The binder covers a patch of an antitoxin from the bacterial type II toxin-antitoxin HicB family, a surface made of exposed strands, one face of a helix and the adjoining loops. The binder is a nanobody, numbered sequentially along its chain rather than by an antibody scheme. All structures and binding effects described here are computed, and none has been measured.

Target sequence: MHAVVTQDRRWYVAECLEIAVVTQGRTLDELITNLRDAIALHLEGEDPATTGVVADPRVSLTYEVTARIG

Starting nanobody: QVQLQESGGGLVQAGGSLTLSCAVSGLTDDNYTMGWFRQAPGKEREFVAAIIWNIGYPYYTDSVKGRFTISRDNAKNTVFLQMNSLKPEDTAVYYCAAERLVGNYFIGKPSAVDYWGQGTQVTVSS

Modelled complex:
């Protein structure tokens, strides 16, 4: 699963590509925490933990920054 | 209490444009994401576009990127969806939606929506 991170003024924003999830945070750590929670809630509807194991999807984050070239 | 009223739907030819409006009343704070879902006959309601109210960040489903623009007018508590380059597959009932922000995120599922509008029909003829 993929999320693209942008910085919008004082906020970081993450948009998922595969599902309709968008999250924000003041720091990248807060953003990642919120993103994990939002993805879990969006994927709600999995069978109850009757098997005792539910595989969490891996999430790749992309955050492009500009390298200034003189 | 919280009420959402859509307007602007109608019949338009393919390649045409429409602007949908959603008047919002009864909200006591700005901790919401406002947006649009749509439902074609015989299909499930699907996410179209949303705007995170407190920071004004727009988000779109892939099929409408570059063609639709969501915006807001804070002074009038109104959300707009500008729909350009309309295609027959855009034909649906469009619903205004509000979802309370939980942990600073938006979840674009119908089950996560707290308030719905009545819906407005958009028909795109080929």
């Amino acid at each position: 699963m993929h999320a693209v991170v942008t910085q919008d003024r004082r906020w970081y924003v993450a948009e998922c590509l595969e599902i309709a999830v968008v999250t924000q945070g003041r720091t990248l750590d807060e953003l990642i925490t919120n993103l994990r929670d939002a993805i879990a809630l969006h994927l709600e509807g999995e069978d109850p933990a009757t098997t005792g194991v539910v595989a969490d999807p891996r999430v790749s984050l992309t955050y492009e920054v500009t390298a200034r070239i003189g | 209490q919280v009420q959402l009223q859509e307007s602007g739907g109608g019949l338009v030819q393919a390649g045409g444009s429409l602007t949908l409006s959603c008047a919002v009343s009864g909200l006591t704070d700005d901790n919401y994401t406002m947006g649009w879902f749509r439902q074609a006959p015989g299909k499930e309601r699907e996410f179209v576009a949303a705007i995170i109210w407190n920071i004004g960040y727009p988000y779109y489903t892939d099929s409408v990127k570059g063609r639709f623009t969501i915006s807001r007018d804070n002074a009038k508590n109104t959300v707009f969806l500008q729909m350009n380059s309309l295609k027959p597959e855009d034909t649906a009932v469009y619903y205004c939606a509000a979802e309370r922000l939980v942990g600073n995120y938006f979840i674009g599922k119908p089950s996560a929506v707290d308030y719905w509008g009545q819906g407005t029909q958009v028909t795109v003829s080929s």

At the start, the binder's CDR2 lies across target W11, V13, E15 and V22. CDR3 pairs its backbone with target A20, V22 and Q24, and sets side chains against helix residues A38, L41 and H42. Each round alters the parent, meaning the best design so far, and is judged against it. Substitutions are always in the binder.

## Round 1

What does N54P do in CDR2?

Result: It is expected to help, and joins the parent. The asparagine only grazes target Q24, whereas proline rests against target W11. Binder W53 gains a backbone hydrogen bond to Q24, though binder G103 loses one to target N34. Proline may hold the loop in a favorable shape.

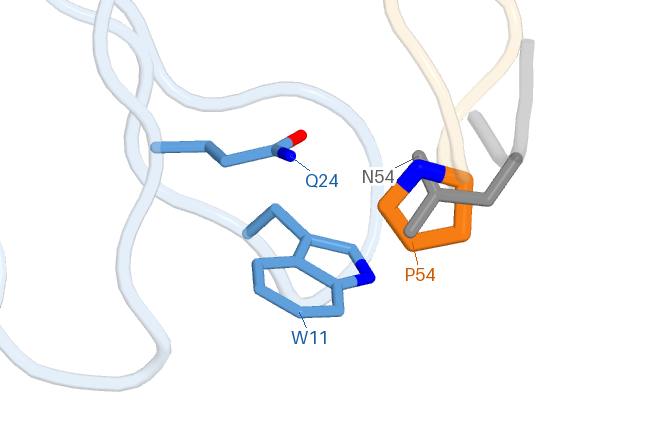
N54P near target W11 and Q24, with the old side chain in gray, the new one in orange and target residues in blue. Each close-up shows one of several predicted models, with close polar atoms joined by dashes; only those that persist from model to model count as bonds in the text.

## Round 2

What happens when Y57F removes a hydroxyl from CDR2?

Result: The variant ranks lower. Tyrosine lies against target V13 and E15 and hydrogen-bonds to E15. The variant cannot be placed reliably, but phenylalanine has no way to make that bond, which is a likely cost.

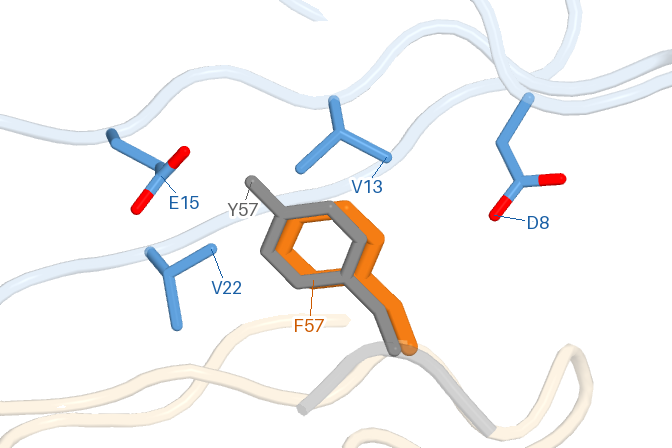
Y57F with target D8, V13, E15 and V22.

## Round 3

How do N104S, Y105L and I107S fare together in CDR3?

Result: Predicted binding is much weaker. In the parent, N104 pairs with target Q24, Y105 touches target T23, A38 and L41, and I107 meets target L41 and H42. All three side chains shrink, but no dependable pose emerges and the loss cannot be assigned to any one.

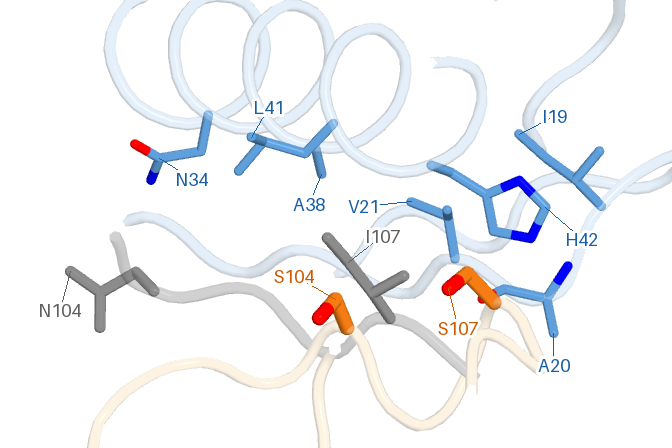
N104S and I107S, laid onto the earlier design's pose, near target N34, A38, L41 and H42.

## Round 4

What about Y105M, by itself, in CDR3?

Result: The predicted effect is positive, and M105 is kept. Methionine retains tyrosine's contacts with target A38 and L41 and trades target T23 for D37. A flexible nonpolar chain may follow the helix surface better than a rigid ring.

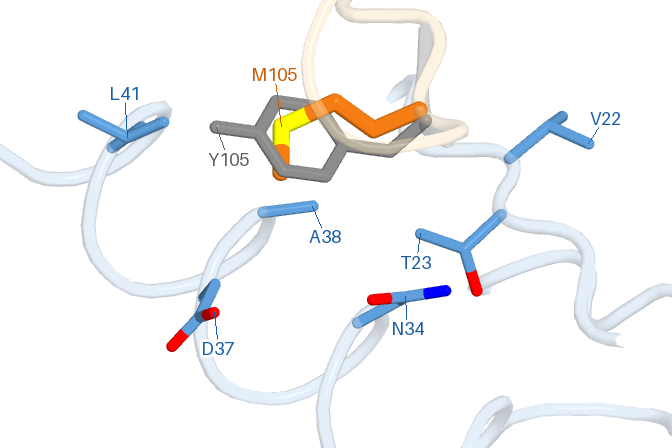
Y105M beside target T23, D37, A38 and L41.

## Round 5

What follows from combining Y59H in CDR2 with N104K and G108A in CDR3?

Result: The combination ranks far lower. The parent's Y59 covers target E15 and V22, while N104 and G108 pair backbones with target Q24 and A20. Added bulk at either pairing site could disturb it, but the variant's placement is too uncertain to tell.

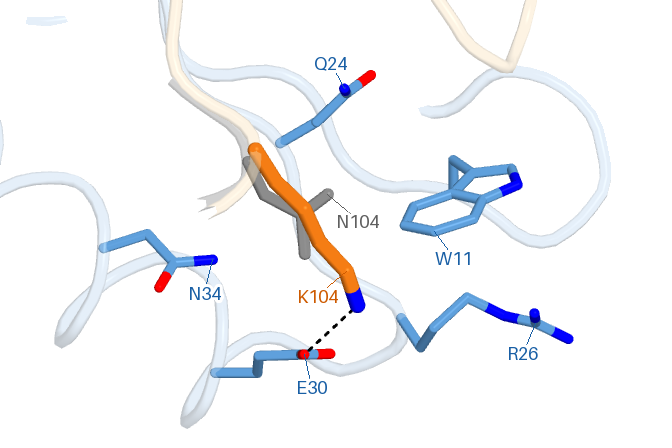
N104K with target W11, Q24, E30 and N34.

## Round 6

How does I52M fare in CDR2?

Result: It is expected to hurt. Isoleucine touches target V22, and methionine extends to T23 and Q24 as well. Binder F47 and Y59 also pick up target A20, and binder N104 gains a hydrogen bond to Q24. These added contacts do not explain the decline.

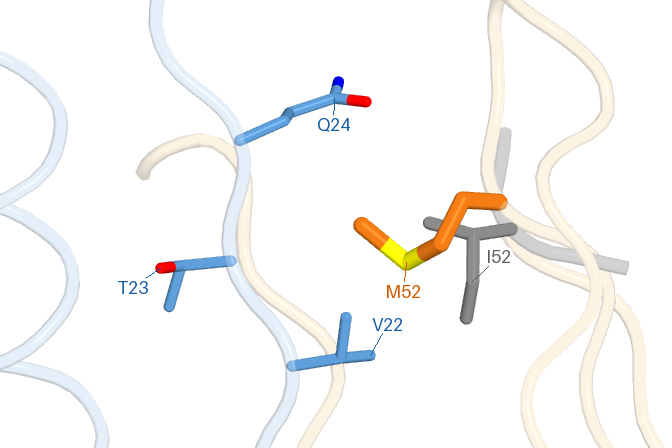
I52M beside target V22, T23 and Q24.

## Round 7

What do P54V and Y57V in CDR2 do alongside G103E in CDR3?

Result: The predicted effect is strongly negative, and no reliable pose is found. P54 lightly touches target W11 and Q24, G103 skims target N34, and Y57 contacts target V13 and hydrogen-bonds to E15. Valine cannot supply that bond, although the other substitutions may contribute too.

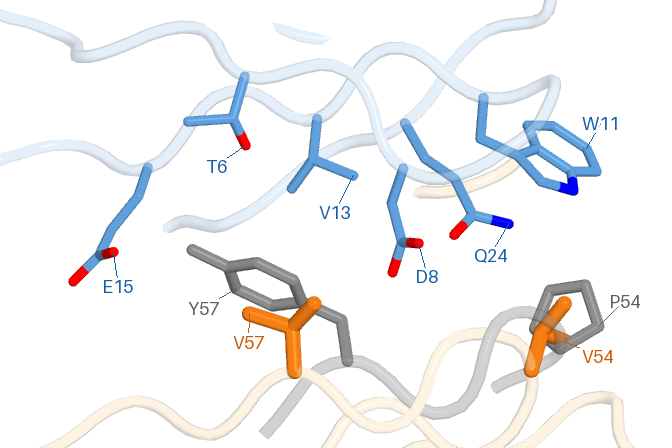
Y57V and P54V near target W11, V13, E15 and Q24.

## Round 8

Does removing a CDR3 charge with E99Q matter?

Result: Predicted binding is stronger, so Q99 enters the parent. Neither residue makes lasting contact with the target, leaving the gain unexplained by contacts. One possibility is that less negative charge suits this acidic target.

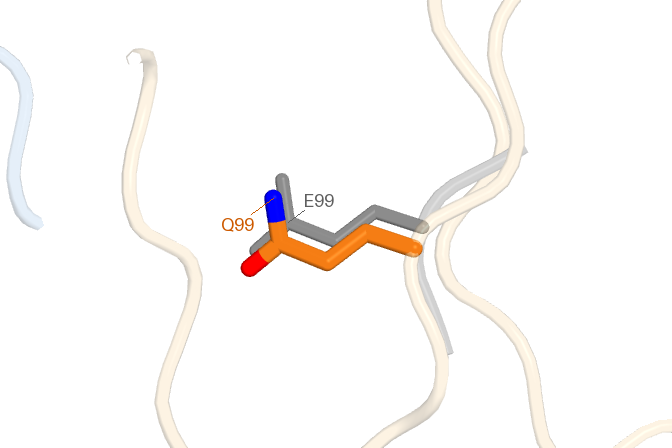
E99Q, with no target residue close enough to be drawn.

## Round 9

What does L101Y bring to CDR3?

Result: The design ranks lower. Leucine and tyrosine both only brush target Q24. Binder I55 and Y57 gain contacts with target D8 and V22, respectively, while binder N104 stops resting against Q24. The ring may unsettle its neighbors without adding anything itself.

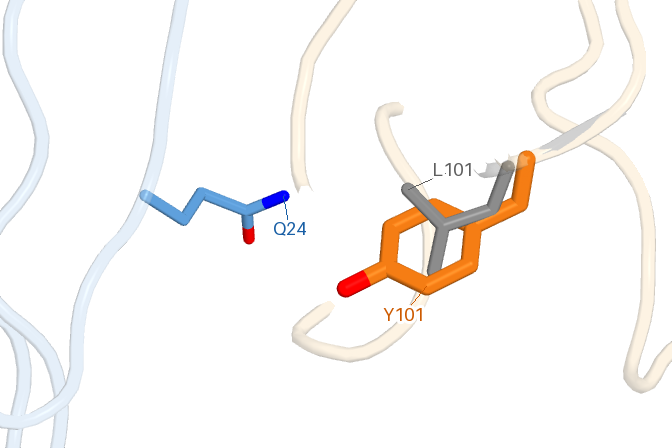
L101Y near target Q24.

## Round 10

What is the effect of I52W in CDR2?

Result: It is expected to hurt badly. Isoleucine sits against target V22, while the tryptophan variant has no trustworthy pose. The indole is probably too bulky to fit over the strand.

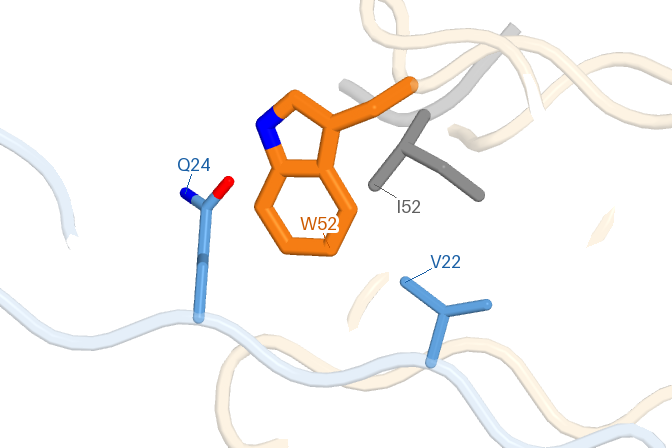
I52W with target V22 and Q24.

## Round 11

How does I107S behave on its own in CDR3?

Result: Predicted binding is far weaker. Isoleucine nestles against target L41 and H42, and serine replaces those contacts with a hydrogen bond to H42. The helix apparently needs nonpolar coverage here, and this substitution alone could account for round 3.

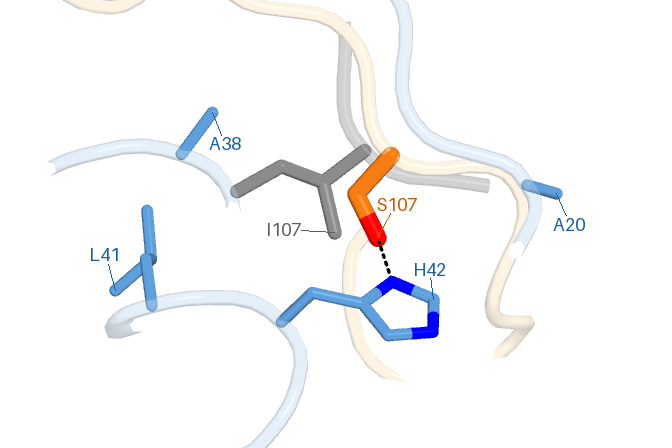
I107S beside target A38, L41 and H42.

## Round 12

What happens when I55P adds a proline next to P54?

Result: The variant ranks much lower. Proline keeps isoleucine's contact with target W11 and adds target D8, but binder W53 loses its backbone hydrogen bond to target Q24. Consecutive prolines may constrain CDR2 too tightly.

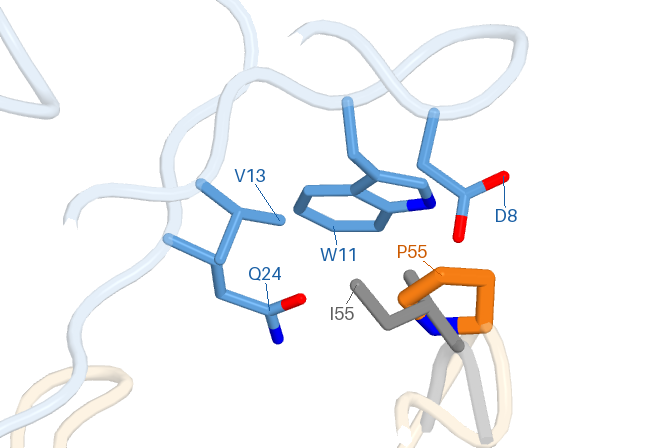
I55P with target D8, W11 and Q24.

## Round 13

What does restoring asparagine with P54N do now?

Result: The predicted effect is negative. Proline only skims target W11 and Q24 in this parent, whereas asparagine hydrogen-bonds to Q24, and binder Y57 gains target V22. However, binder W53 loses its backbone bond to Q24. Together with round 1, this suggests that proline's value lies in loop shape.

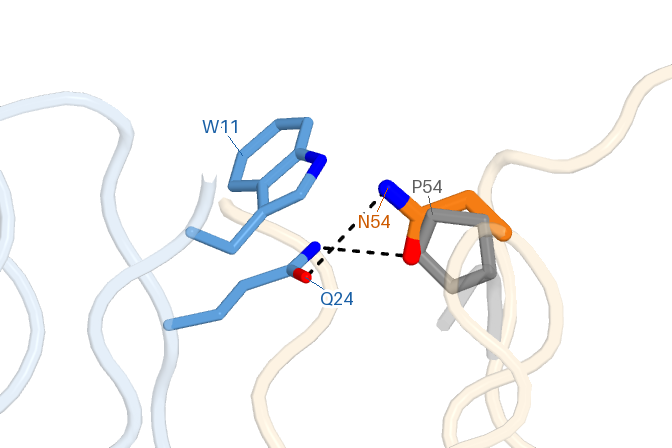
P54N near target W11 and Q24.

## Round 14

How does N104S fare alone in CDR3?

Result: It is expected to hurt greatly. Serine preserves the backbone pairing and contact with target Q24 but lacks the hydrogen bond that asparagine makes to target E30 in this parent. Binder I52 also loses target V22. The amide's polar reach seems important, giving round 3 another possible cause.

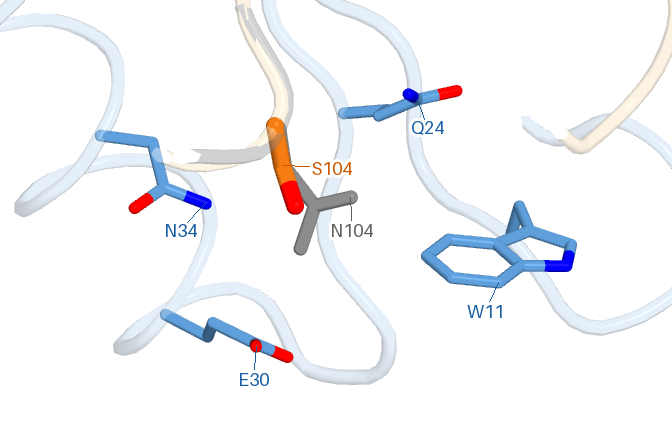
N104S with target W11, Q24, E30 and N34.

## Round 15

Does the smaller ring of W53H make a difference in CDR2?

Result: The variant ranks about level, and the parent keeps W53. Both residues hydrogen-bond to target Q24 through their backbone, so the choice of ring appears to matter little.

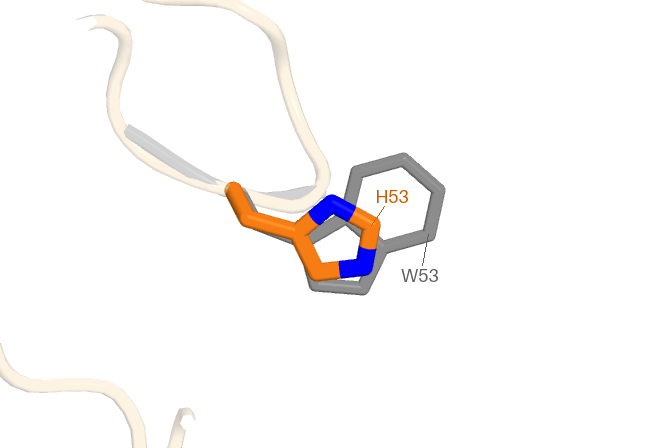
W53H, with no target residue close enough to be drawn.

## Round 16

What comes of making I52M, I55E and G56D together in CDR2?

Result: Predicted binding is stronger, and all three are carried forward. E55 keeps isoleucine's contact with target W11 and also lies against target R9, forming a salt bridge and a backbone hydrogen bond with it. M52 adds target Q24 to V22, while D56, like glycine, has no stable contact. Binder Y57 gains target D8, and binder Y59 gains contact with target V21 and a hydrogen bond to its backbone.

Since I52M alone ranks lower in round 6, the charge pair is a plausible source of the gain, but no variant isolates it.

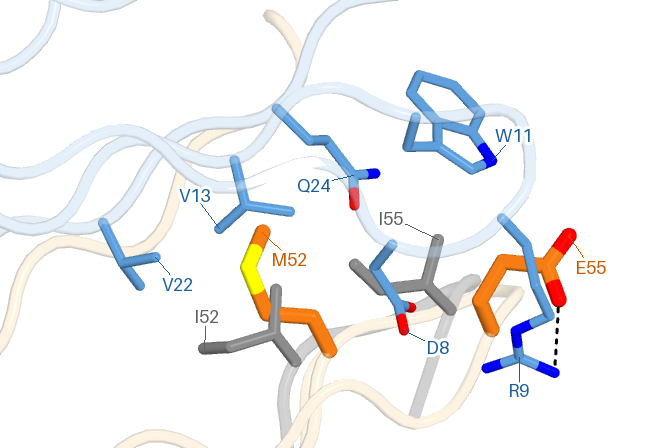
I55E and I52M with target R9, W11, V22 and Q24.

## Round 17

What does M52F do at this CDR2 position?

Result: The predicted effect is sharply negative. Phenylalanine keeps methionine's contacts with target V22 and Q24 and adds T23, so lost contacts are not the explanation. As with tryptophan in round 10, a rigid ring may crowd the strand.

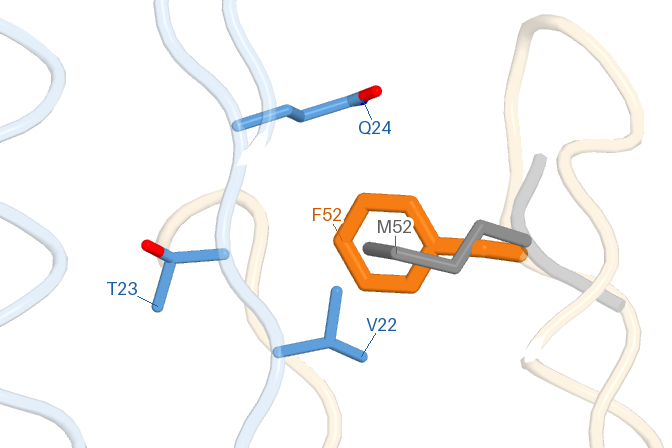
M52F beside target V22, T23 and Q24.

## Round 18

How do Y59F in CDR2 and L101F and N104L in CDR3 fare as a set?

Result: The set ranks far lower. F59 retains target E15 and V22 but loses A20 and V21, including the hydrogen bond to V21's backbone. L104 keeps its contacts with target W11 and Q24 and the backbone pairing, but loses the other hydrogen bond to Q24. F101, like leucine, scarcely reaches Q24.

Binder W53, P54 and Y57 also lose interactions with Q24, W11 and E15, respectively, while binder K65 gains a salt bridge to E15. Removing polar groups may be costly, but the individual effects cannot be separated.

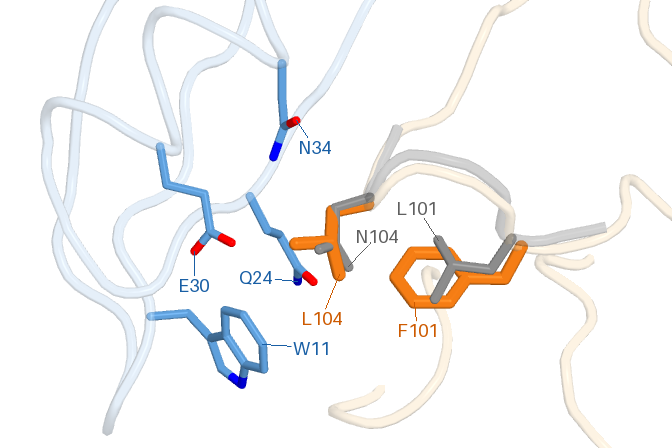
N104L and L101F near target W11, Q24, E30 and N34.

## Round 19

What about Y59L alone in CDR2?

Result: Predicted binding is weaker. Leucine still touches target E15 and V22 but gives up tyrosine's contacts with A20 and V21 and its hydrogen bond to the V21 backbone. Binder Y57 shifts from lying against E15 to V22, and binder K65 forms a salt bridge with E15. Tyrosine's length and hydroxyl both seem useful.

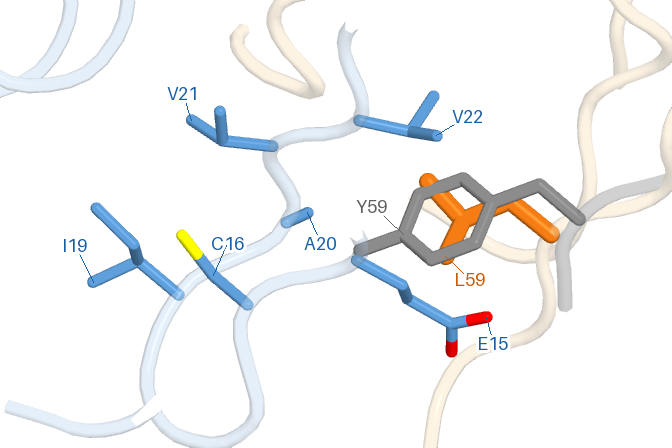
Y59L with target E15, A20, V21 and V22.

## The design and its target

The best design comes from round 16 and carries I52M, N54P, I55E, G56D, E99Q and Y105M. Its predicted binding is much stronger than the starting nanobody's, with moderate confidence in the modelled interface.

Final nanobody: QVQLQESGGGLVQAGGSLTLSCAVSGLTDDNYTMGWFRQAPGKEREFVAAIMWPEDYPYYTDSVKGRFTISRDNAKNTVFLQMNSLKPEDTAVYYCAAQRLVGNMFIGKPSAVDYWGQGTQVTVSS

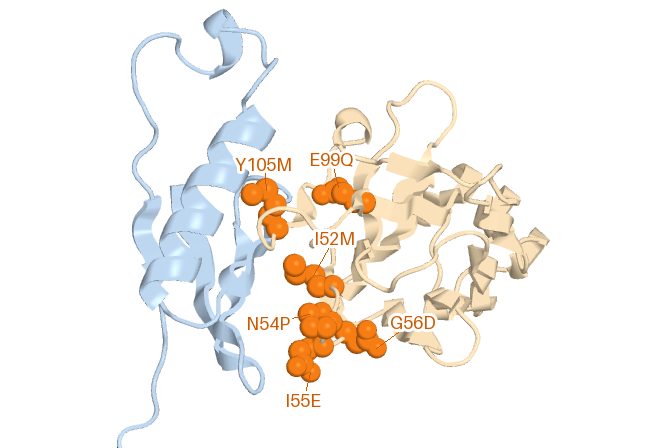
The whole final complex, with the target in pale blue, the binder in pale orange and side chains that differ from the start as orange spheres.

The predictions favor a CDR3 whose backbone at 104, 106 and 108 pairs with target Q24, V22 and A20, with asparagine at 104 for additional hydrogen bonding. Against the target helix they favor nonpolar side chains, with methionine at 105 over A38 and L41 and isoleucine at 107 over L41 and H42. Binder K109 sits beside them, contacting target H42 and forming a salt bridge with target E46. Away from the interface, glutamine is preferred to glutamate at binder position 99.

In CDR2, they favor proline at 54, tyrosines at 57 and 59 to hydrogen-bond with target E15 and the V21 backbone, and an aliphatic side chain at 52 over target V22. Glutamate at 55 facing target R9 is supported only in combination with M52 and D56. The choices to avoid are aromatic rings at 52, proline at 55 next to P54, serine at 104 or 107, tyrosine at 101, and replacements that remove the hydroxyl at 57 or 59.